Client: The target is the FeoA domain protein from Clostridium baratii: MELINLKPGEHGIIDSIKGDSKLTKRLLALGCIEGTEIIMKMAAPLGDPLIINFRGFDLAIRKKDAKNIILLA

The starting nanobody, numbered sequentially like the target, is: QVQLQESGGGLVQAGGSLRLSCAASGSTFTILEAGWYRQAPGKEREFVAAIRDDGSTKYADSVKGRFTISRDNAKNTVYLQMNSLKPEDTAVYYCAVIVESDLIMFYWGQGTQVTVSS

A model of the two together, with the target as the first chain:
């Protein structure tokens, strides 16, 4: 299941993060990795990026990057 | 770290106007999108208006034609011009920003009270 399929208020557990981008490396450094629980908070008013929360931080992820974040079913 | 300071709230009679300001300060950053939300007592926080760095805007249907969002990039400040105010507009108004530095982060302001009397 992709992160983009979560509705506001829903949460999921990261199964995998595809690719080897700067974002992927930054997420790893913050501990946002496989097994991390995230909460979908909202989409930005103009539809992109998505606002997610993990461990109390509100992080914005563009939809193009969110397609690389796969959640457990 | 980015800090947000809202100002410009207060008490106004119906039909009146107010201008809200939200100044962003802190370490080096770029504001990608900024907006205003509001929360009336006993209700959920709702979207009011947003503006992107490319100048595109979006408004809630309830405020279209009455409210205008704008930004001054040199001052890292976002404004909400509120005209033709109604008692229904009474709420705490929150500034929110999406900023880019090393990551893209989302921040809320602390809020400013707007009260519209009949």
């Amino acid at each position: 299941m992709e992160l983009i399929n979560l509705k506001p208020g829903e949460h999921g557990i990261i199964d995998s993060i595809k690719g080897d981008s700067k974002l992927t490396k930054r997420l790893l450094a913050l501990g946002c990795i496989e097994g991390t629980e995230i909460i979908m908070k909202m989409a930005a008013p103009l539809g992109d990026p998505l606002i997610i929360n993990f461990r109390g931080f509100d992080l914005a992820i563009r939809k193009k990057d969110a397609k690389n974040i796969i959640l457990l079913a | 770290q980015v800090q947000l300071q809202e100002s410009g709230g207060g008490l106004v009679q119906a039909g009146g106007s107010l201008r809200l300001s939200c100044a962003a300060s802190g370490s080096t950053f770029t504001i990608l999108e900024a907006g205003w939300y509001r929360q009336a007592p006993g209700k959920e926080r709702e979207f009011v208006a947003a503006i992107r760095d490319d100048g595109s805007t979006k408004y809630a249907d309830s405020v279209k034609g009455r409210f205008t969002i704008s930004r001054d990039n040199a001052k890292n400040t976002v404004y909400l011009q509120m005209n033709s105010l109604k008692p229904e507009d009474t709420a705490v108004y929150y500034c929110a920003v999406i900023v880019e530095s090393d990551l893209i982060m989302f921040y809320w302001g602390q809020g400013t009270q707007v009260t519209v009397s009949s």

Consultant: All structures and binding effects here are computed predictions, not experimental measurements.

Client: The first step mutates binder Arg52 to Phe, Ile98 to Trp and Ile104 to Phe. Arg52 contacts target Leu46 and hydrogen-bonds to Asp48's backbone; Ile98 meets target Pro49, and Ile104 target Ala60 and Arg62. Would the binder hold more firmly?

Consultant: Less firmly, the prediction says, with no reliable placement. Phe52 cannot make arginine's side-chain hydrogen bond, and the rings may crowd the interface, but their effects are inseparable.

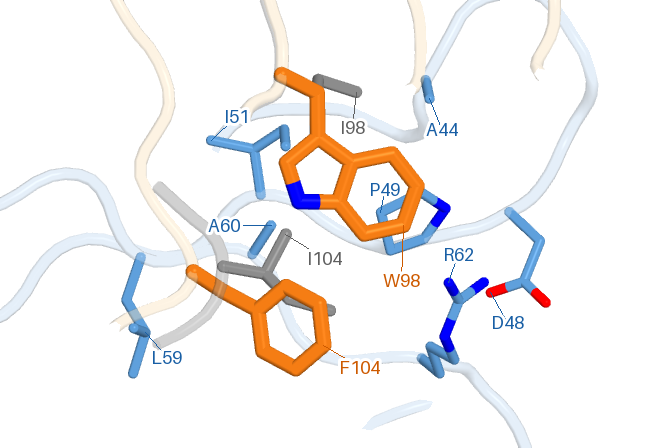
Ile104 to Phe and Ile98 to Trp, overlaid on the earlier pose near target Pro49, Ala60 and Arg62, with old side chains gray, new ones orange and target residues blue. Each close-up shows one of several predicted models, with close polar atoms joined by dashes; the text goes by what most predictions agree on, which may be fewer bonds.

Client: Binder Phe106, in CDR3, lies against target Met42, Ile51 and Asp58, sharing a backbone hydrogen bond with Asp58. Would Phe106 to Val bind better or worse than the baseline?

Consultant: Worse, as modelled, and the pose is uncertain. Valine is probably too short to cover that patch.

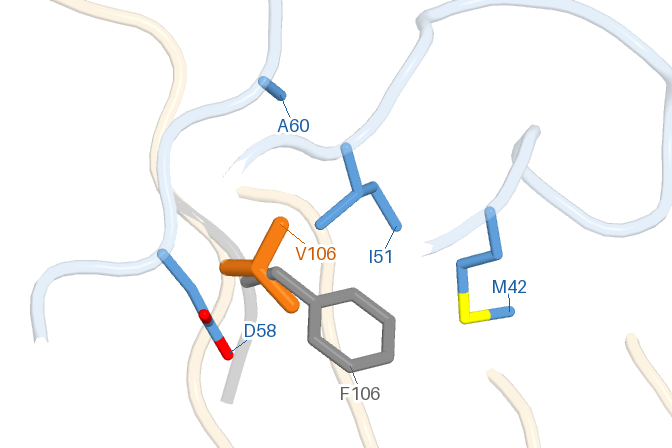
Phe106 to Val beside target Met42, Ile51 and Asp58.

Client: Binder Ala50, in CDR2, rests on target Pro45. Where does Ala50 to Ile stand?

Consultant: Behind the baseline in predicted binding, without a dependable pose. The proline may leave little room for a branched side chain.

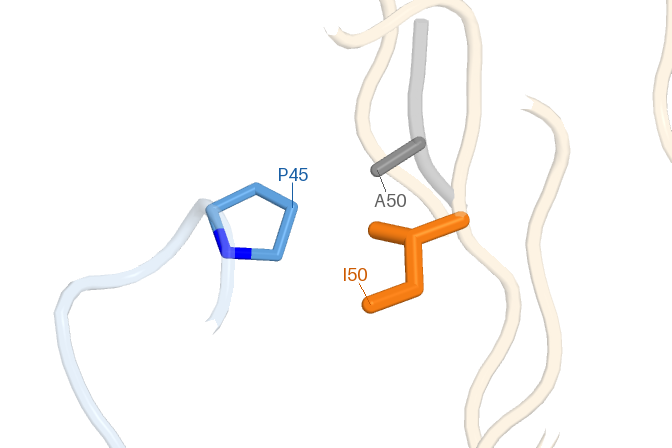
Ala50 to Ile beside target Pro45.

Client: Next come binder Ser56 to Gly, Ile104 to Val and Phe106 to Tyr. Ser56 grazes target Leu46; the others hydrogen-bond to the backbones of target Ala60 and Asp58, respectively. Does this favour binding?

Consultant: The prediction disfavours it and leaves the placement unclear. Less bulk at 104 or a hydroxyl near greasy residues could be responsible; no mutation is isolated.

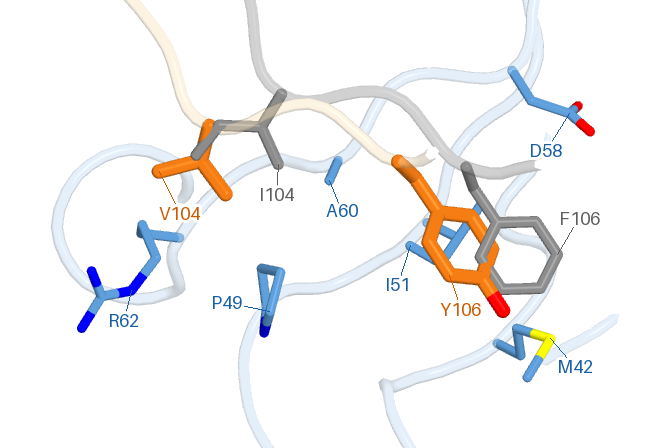
Phe106 to Tyr and Ile104 to Val near target Ile51, Asp58 and Ala60.

Client: Binder Glu33, in CDR1, touches target Leu46. Could Glu33 to Ile tighten the hold?

Consultant: No, a looser hold is expected, with no trustworthy pose. Isoleucine seems a natural partner for leucine, so that contact doesn't explain it.

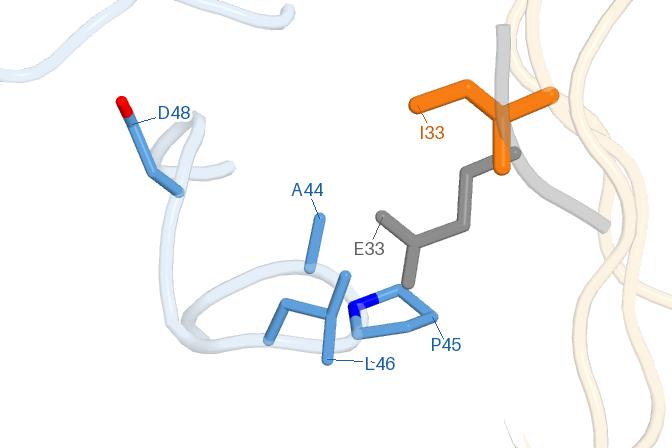
Glu33 to Ile near target Pro45, Leu46 and Asp48.

Client: Binder Leu32, also in CDR1, just brushes target Arg62. What's the verdict on Leu32 to Ile?

Consultant: Neutral: predicted binding is about the same, so the baseline stays. Isoleucine also skims Arg62, probably too lightly to matter.

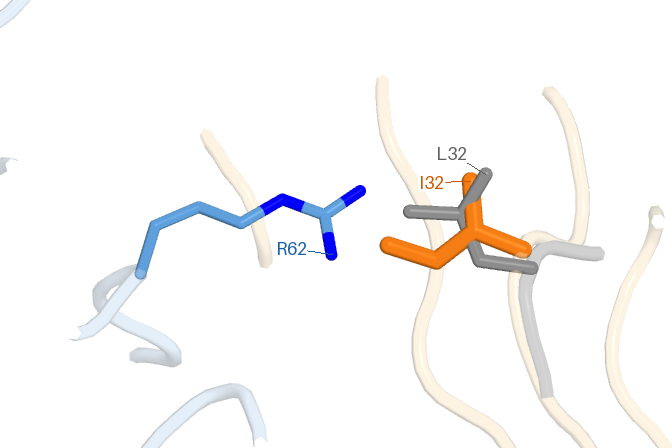
Leu32 to Ile near target Arg62.

Client: Back to binder Glu33, against target Leu46. Would Glu33 to Tyr hold more firmly?

Consultant: No, less firmly in the model, and the docking is doubtful. Both replacements remove a charge and change the shape, so either property may matter.

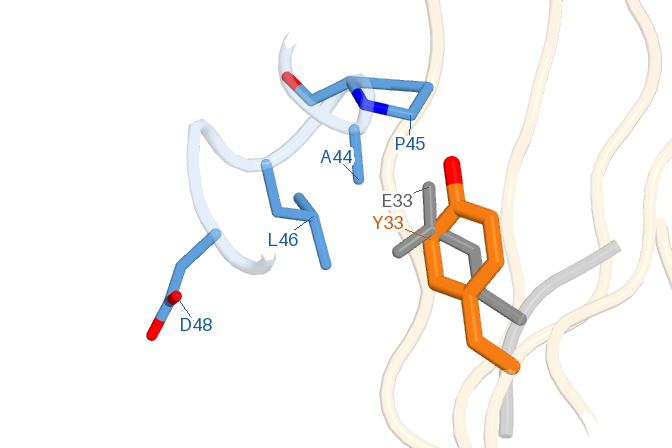
Glu33 to Tyr near target Pro45, Leu46 and Asp48.

Client: Now binder Ala50 to Gly, Arg52 to Ser and Thr57 to Ile. Ala50 meets target Pro45, Arg52 reaches target Leu46 and Asp48, and Thr57 hardly touches Leu46. Better or worse?

Consultant: Predicted worse, with no settled pose. Shrinking 50 and 52 plausibly gives up their hold on this target loop, though blame cannot be apportioned.

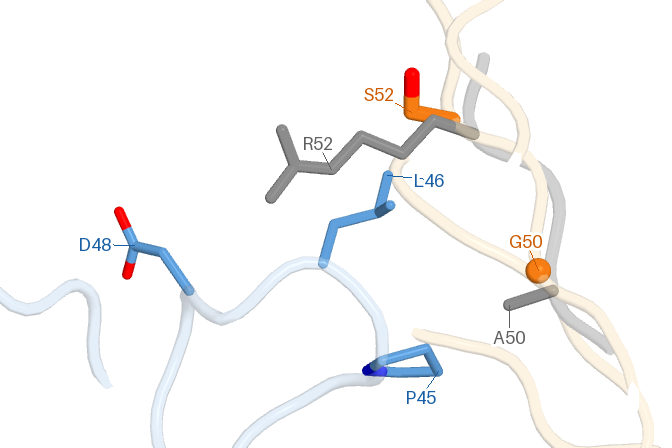
Arg52 to Ser and Ala50 to Gly beside target Pro45, Leu46 and Asp48.

Client: Binder Ile104 lies on target Ala60 and Arg62, backbone-bonded to Ala60. Where does Ile104 to Met stand?

Consultant: Far ahead in predicted binding; it becomes the baseline. Methionine keeps those contacts and adds target Pro49, probably because its flexible, unbranched chain reaches further. Binder Lys58 also gains packing against target Pro45, and binder Met105 against target Phe57.

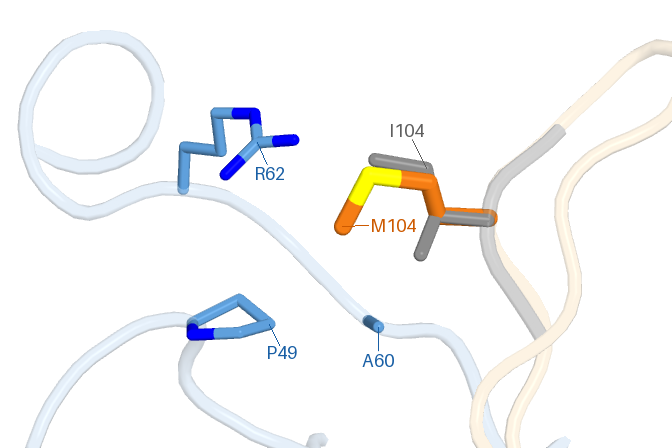
Ile104 to Met among target Pro49, Ala60 and Arg62.

Client: Binder Ile98, in CDR3, now contacts target Pro49 and Ile51. Does Ile98 to Ala favour binding?

Consultant: It is strongly disfavoured in the prediction, and no convincing pose emerges. A lone methyl likely leaves a gap over those nonpolar residues.

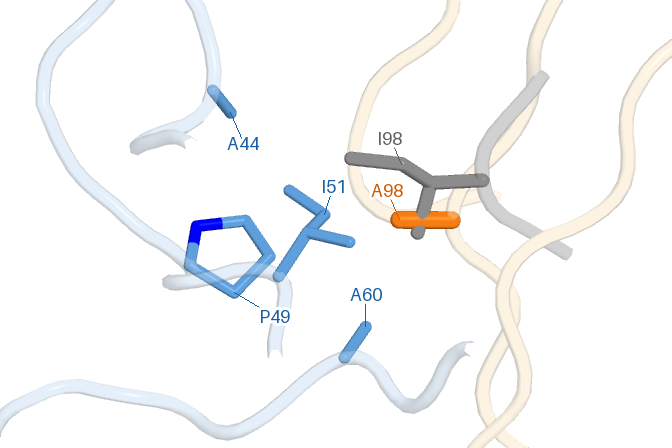
Ile98 to Ala near target Pro49 and Ile51.

Client: Binder Phe106 still covers target Met42, Ile51 and Asp58. Could Phe106 to Pro tighten the hold?

Consultant: No, the computed hold is far looser. Proline touches target Ile51, Asp58 and Leu59, but loses Met42 and the hydrogen bond to Asp58, consistent with its lacking a backbone NH. Binder Lys58 and Met105 also lose packing against target Pro45 and Leu59, respectively.

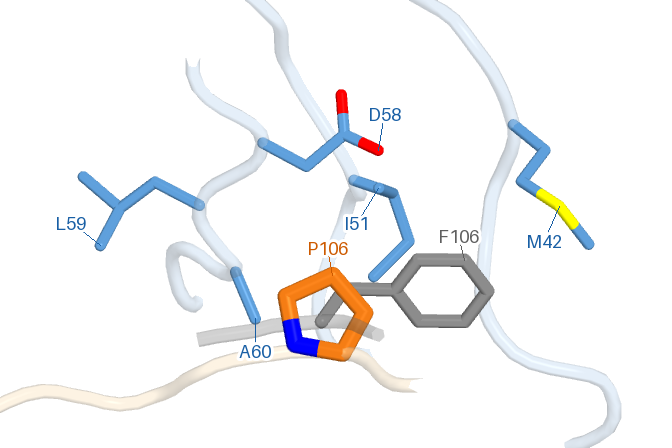
Phe106 to Pro near target Met42, Ile51, Asp58 and Leu59.

Client: Binder Asp102, in CDR3, hydrogen-bonds through its backbone to target Arg26. What's the verdict on Asp102 to Phe?

Consultant: Favourable: predicted binding improves, and Phe102 joins the baseline. The bond survives, and the ring settles against target Arg26, Ala29 and Leu30. Covering this largely nonpolar helix face apparently outweighs losing binder Lys58's packing against target Pro45.

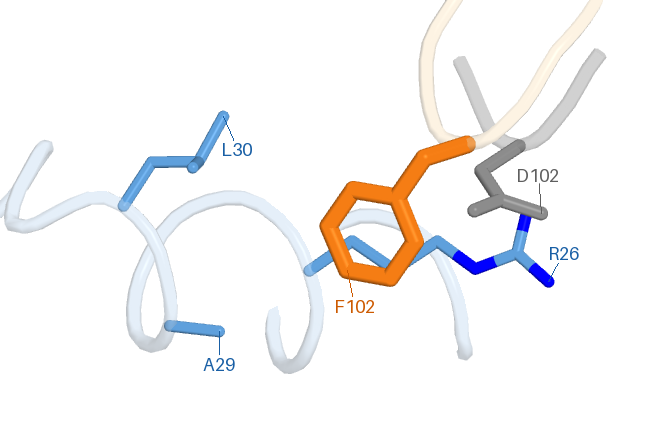
Asp102 to Phe beside target Arg26, Ala29 and Leu30.

Client: With binder Phe106 against target Met42, Ile51 and Asp58, would Phe106 to Lys hold more firmly?

Consultant: Far less firmly, by prediction, with the placement unresolved. Despite the nearby aspartate, a charge probably suits Met42 and Ile51 poorly.

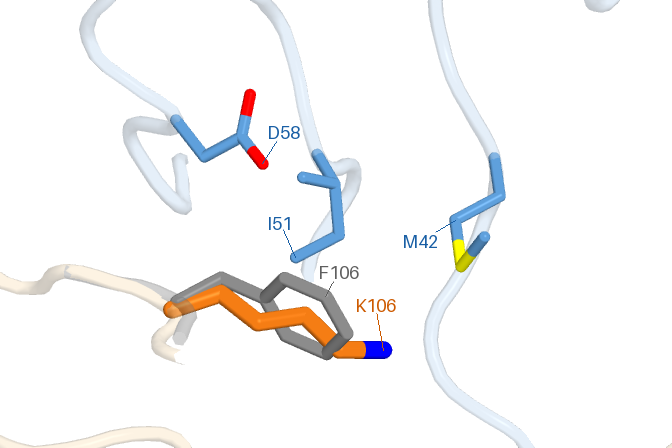
Phe106 to Lys near target Met42, Ile51 and Asp58.

Client: Next are binder Ile31 to Leu, Thr57 to Ile and Leu103 to Met. The first two make no consistent contact; Leu103 touches target Arg26, Leu27, Leu30 and Leu59. Better or worse?

Consultant: Better, as modelled, and all three enter the baseline. Met103 trades target Leu27 for Leu23, while Leu31 and Ile57 still lack lasting contacts. Methionine may fit better between helix and strand, but its contribution isn't isolated.

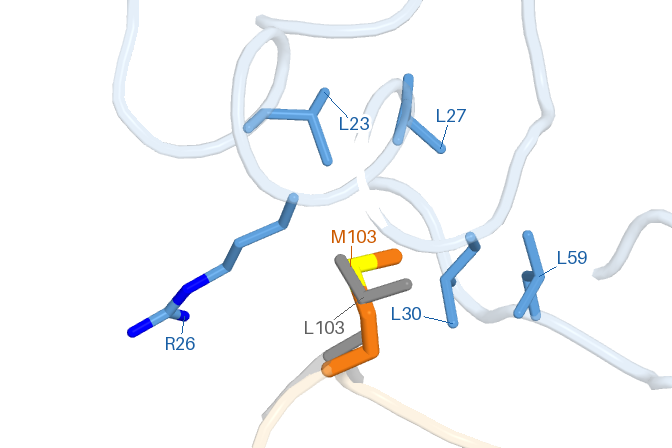
Leu103 to Met among target Leu23, Arg26, Leu27, Leu30 and Leu59.

Client: Consider binder Glu33 to Leu, Met105 to His and Phe106 to Tyr. Glu33 now only skims the target's Ala44 to Asp48 loop, Met105 contacts target Phe57 and Leu59, and Phe106 keeps its usual partners. Where does this stand?

Consultant: Far behind in predicted binding, with no credible pose. Added polarity at 105 and 106 may suit their greasy neighbours badly, though Leu33 could contribute too.

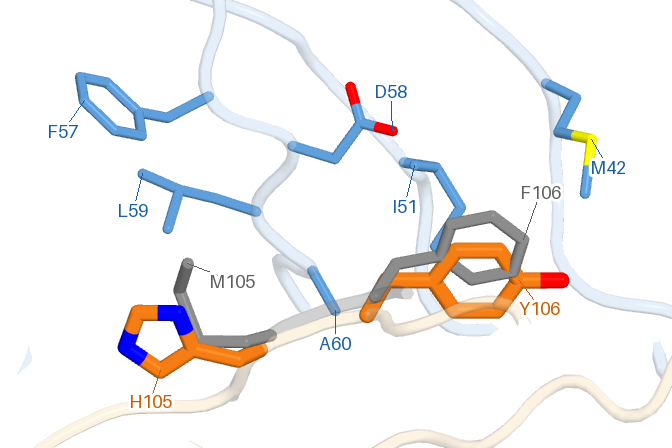
Phe106 to Tyr and Met105 to His near target Ile51, Phe57 and Leu59.

Client: Does Phe106 to Leu, at the binder position facing target Met42, Ile51 and Asp58, favour binding?

Consultant: The prediction disfavours it. Leucine retains Ile51, Asp58 and the backbone bond but misses Met42, while binder Met103 loses target Arg26 and Leu59. The ring's reach seems to matter.

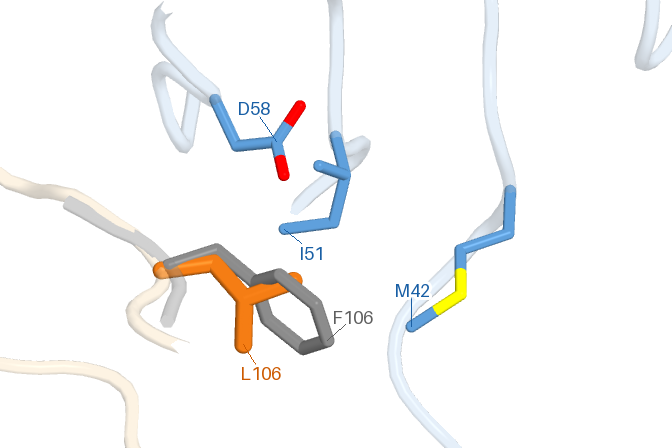
Phe106 to Leu near target Met42, Ile51 and Asp58.

Client: Which design is best overall?

Consultant: The one carrying Leu31, Ile57, Phe102, Met103 and Met104, predicted to bind far better than the start, with a confidently modelled interface: QVQLQESGGGLVQAGGSLRLSCAASGSTFTLLEAGWYRQAPGKEREFVAAIRDDGSIKYADSVKGRFTISRDNAKNTVYLQMNSLKPEDTAVYYCAVIVESFMMMFYWGQGTQVTVSS

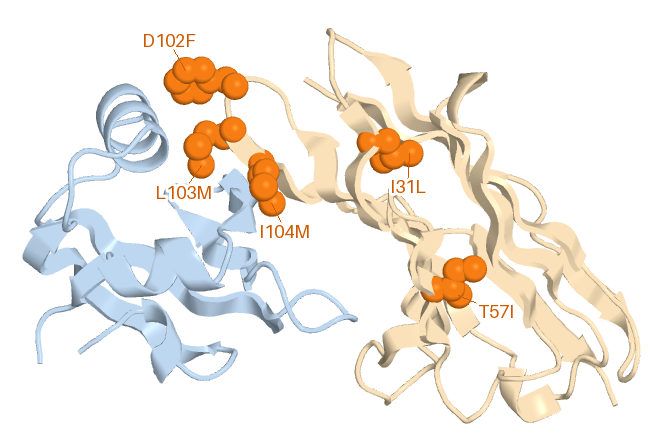
The final complex, target pale blue and binder pale orange, with side chains changed from the start as orange spheres.

Client: What does this target want from a binder?

Consultant: The predictions favour a hydrophobic CDR3 whose backbone pairs with target Asp58 and Ala60. They favour an aromatic ring at binder 102 and probably methionine at 103 against the target helix, flexible methionine at 104, and phenylalanine at 106. Binder Ile98 supplies bulk over target Pro49 and Ile51, and Met105 covers target Phe57 and Leu59.

Around the target's Pro45 to Asp48 loop, they favour keeping binder Ala50 small and retaining Arg52, although Arg52 only changes in combinations. Binder Phe47 and Lys58 also contact that loop. They argue against trimming Ile98, enlarging Ala50, replacing Glu33 with isoleucine or tyrosine, and putting a smaller side chain, a charge or proline at 106.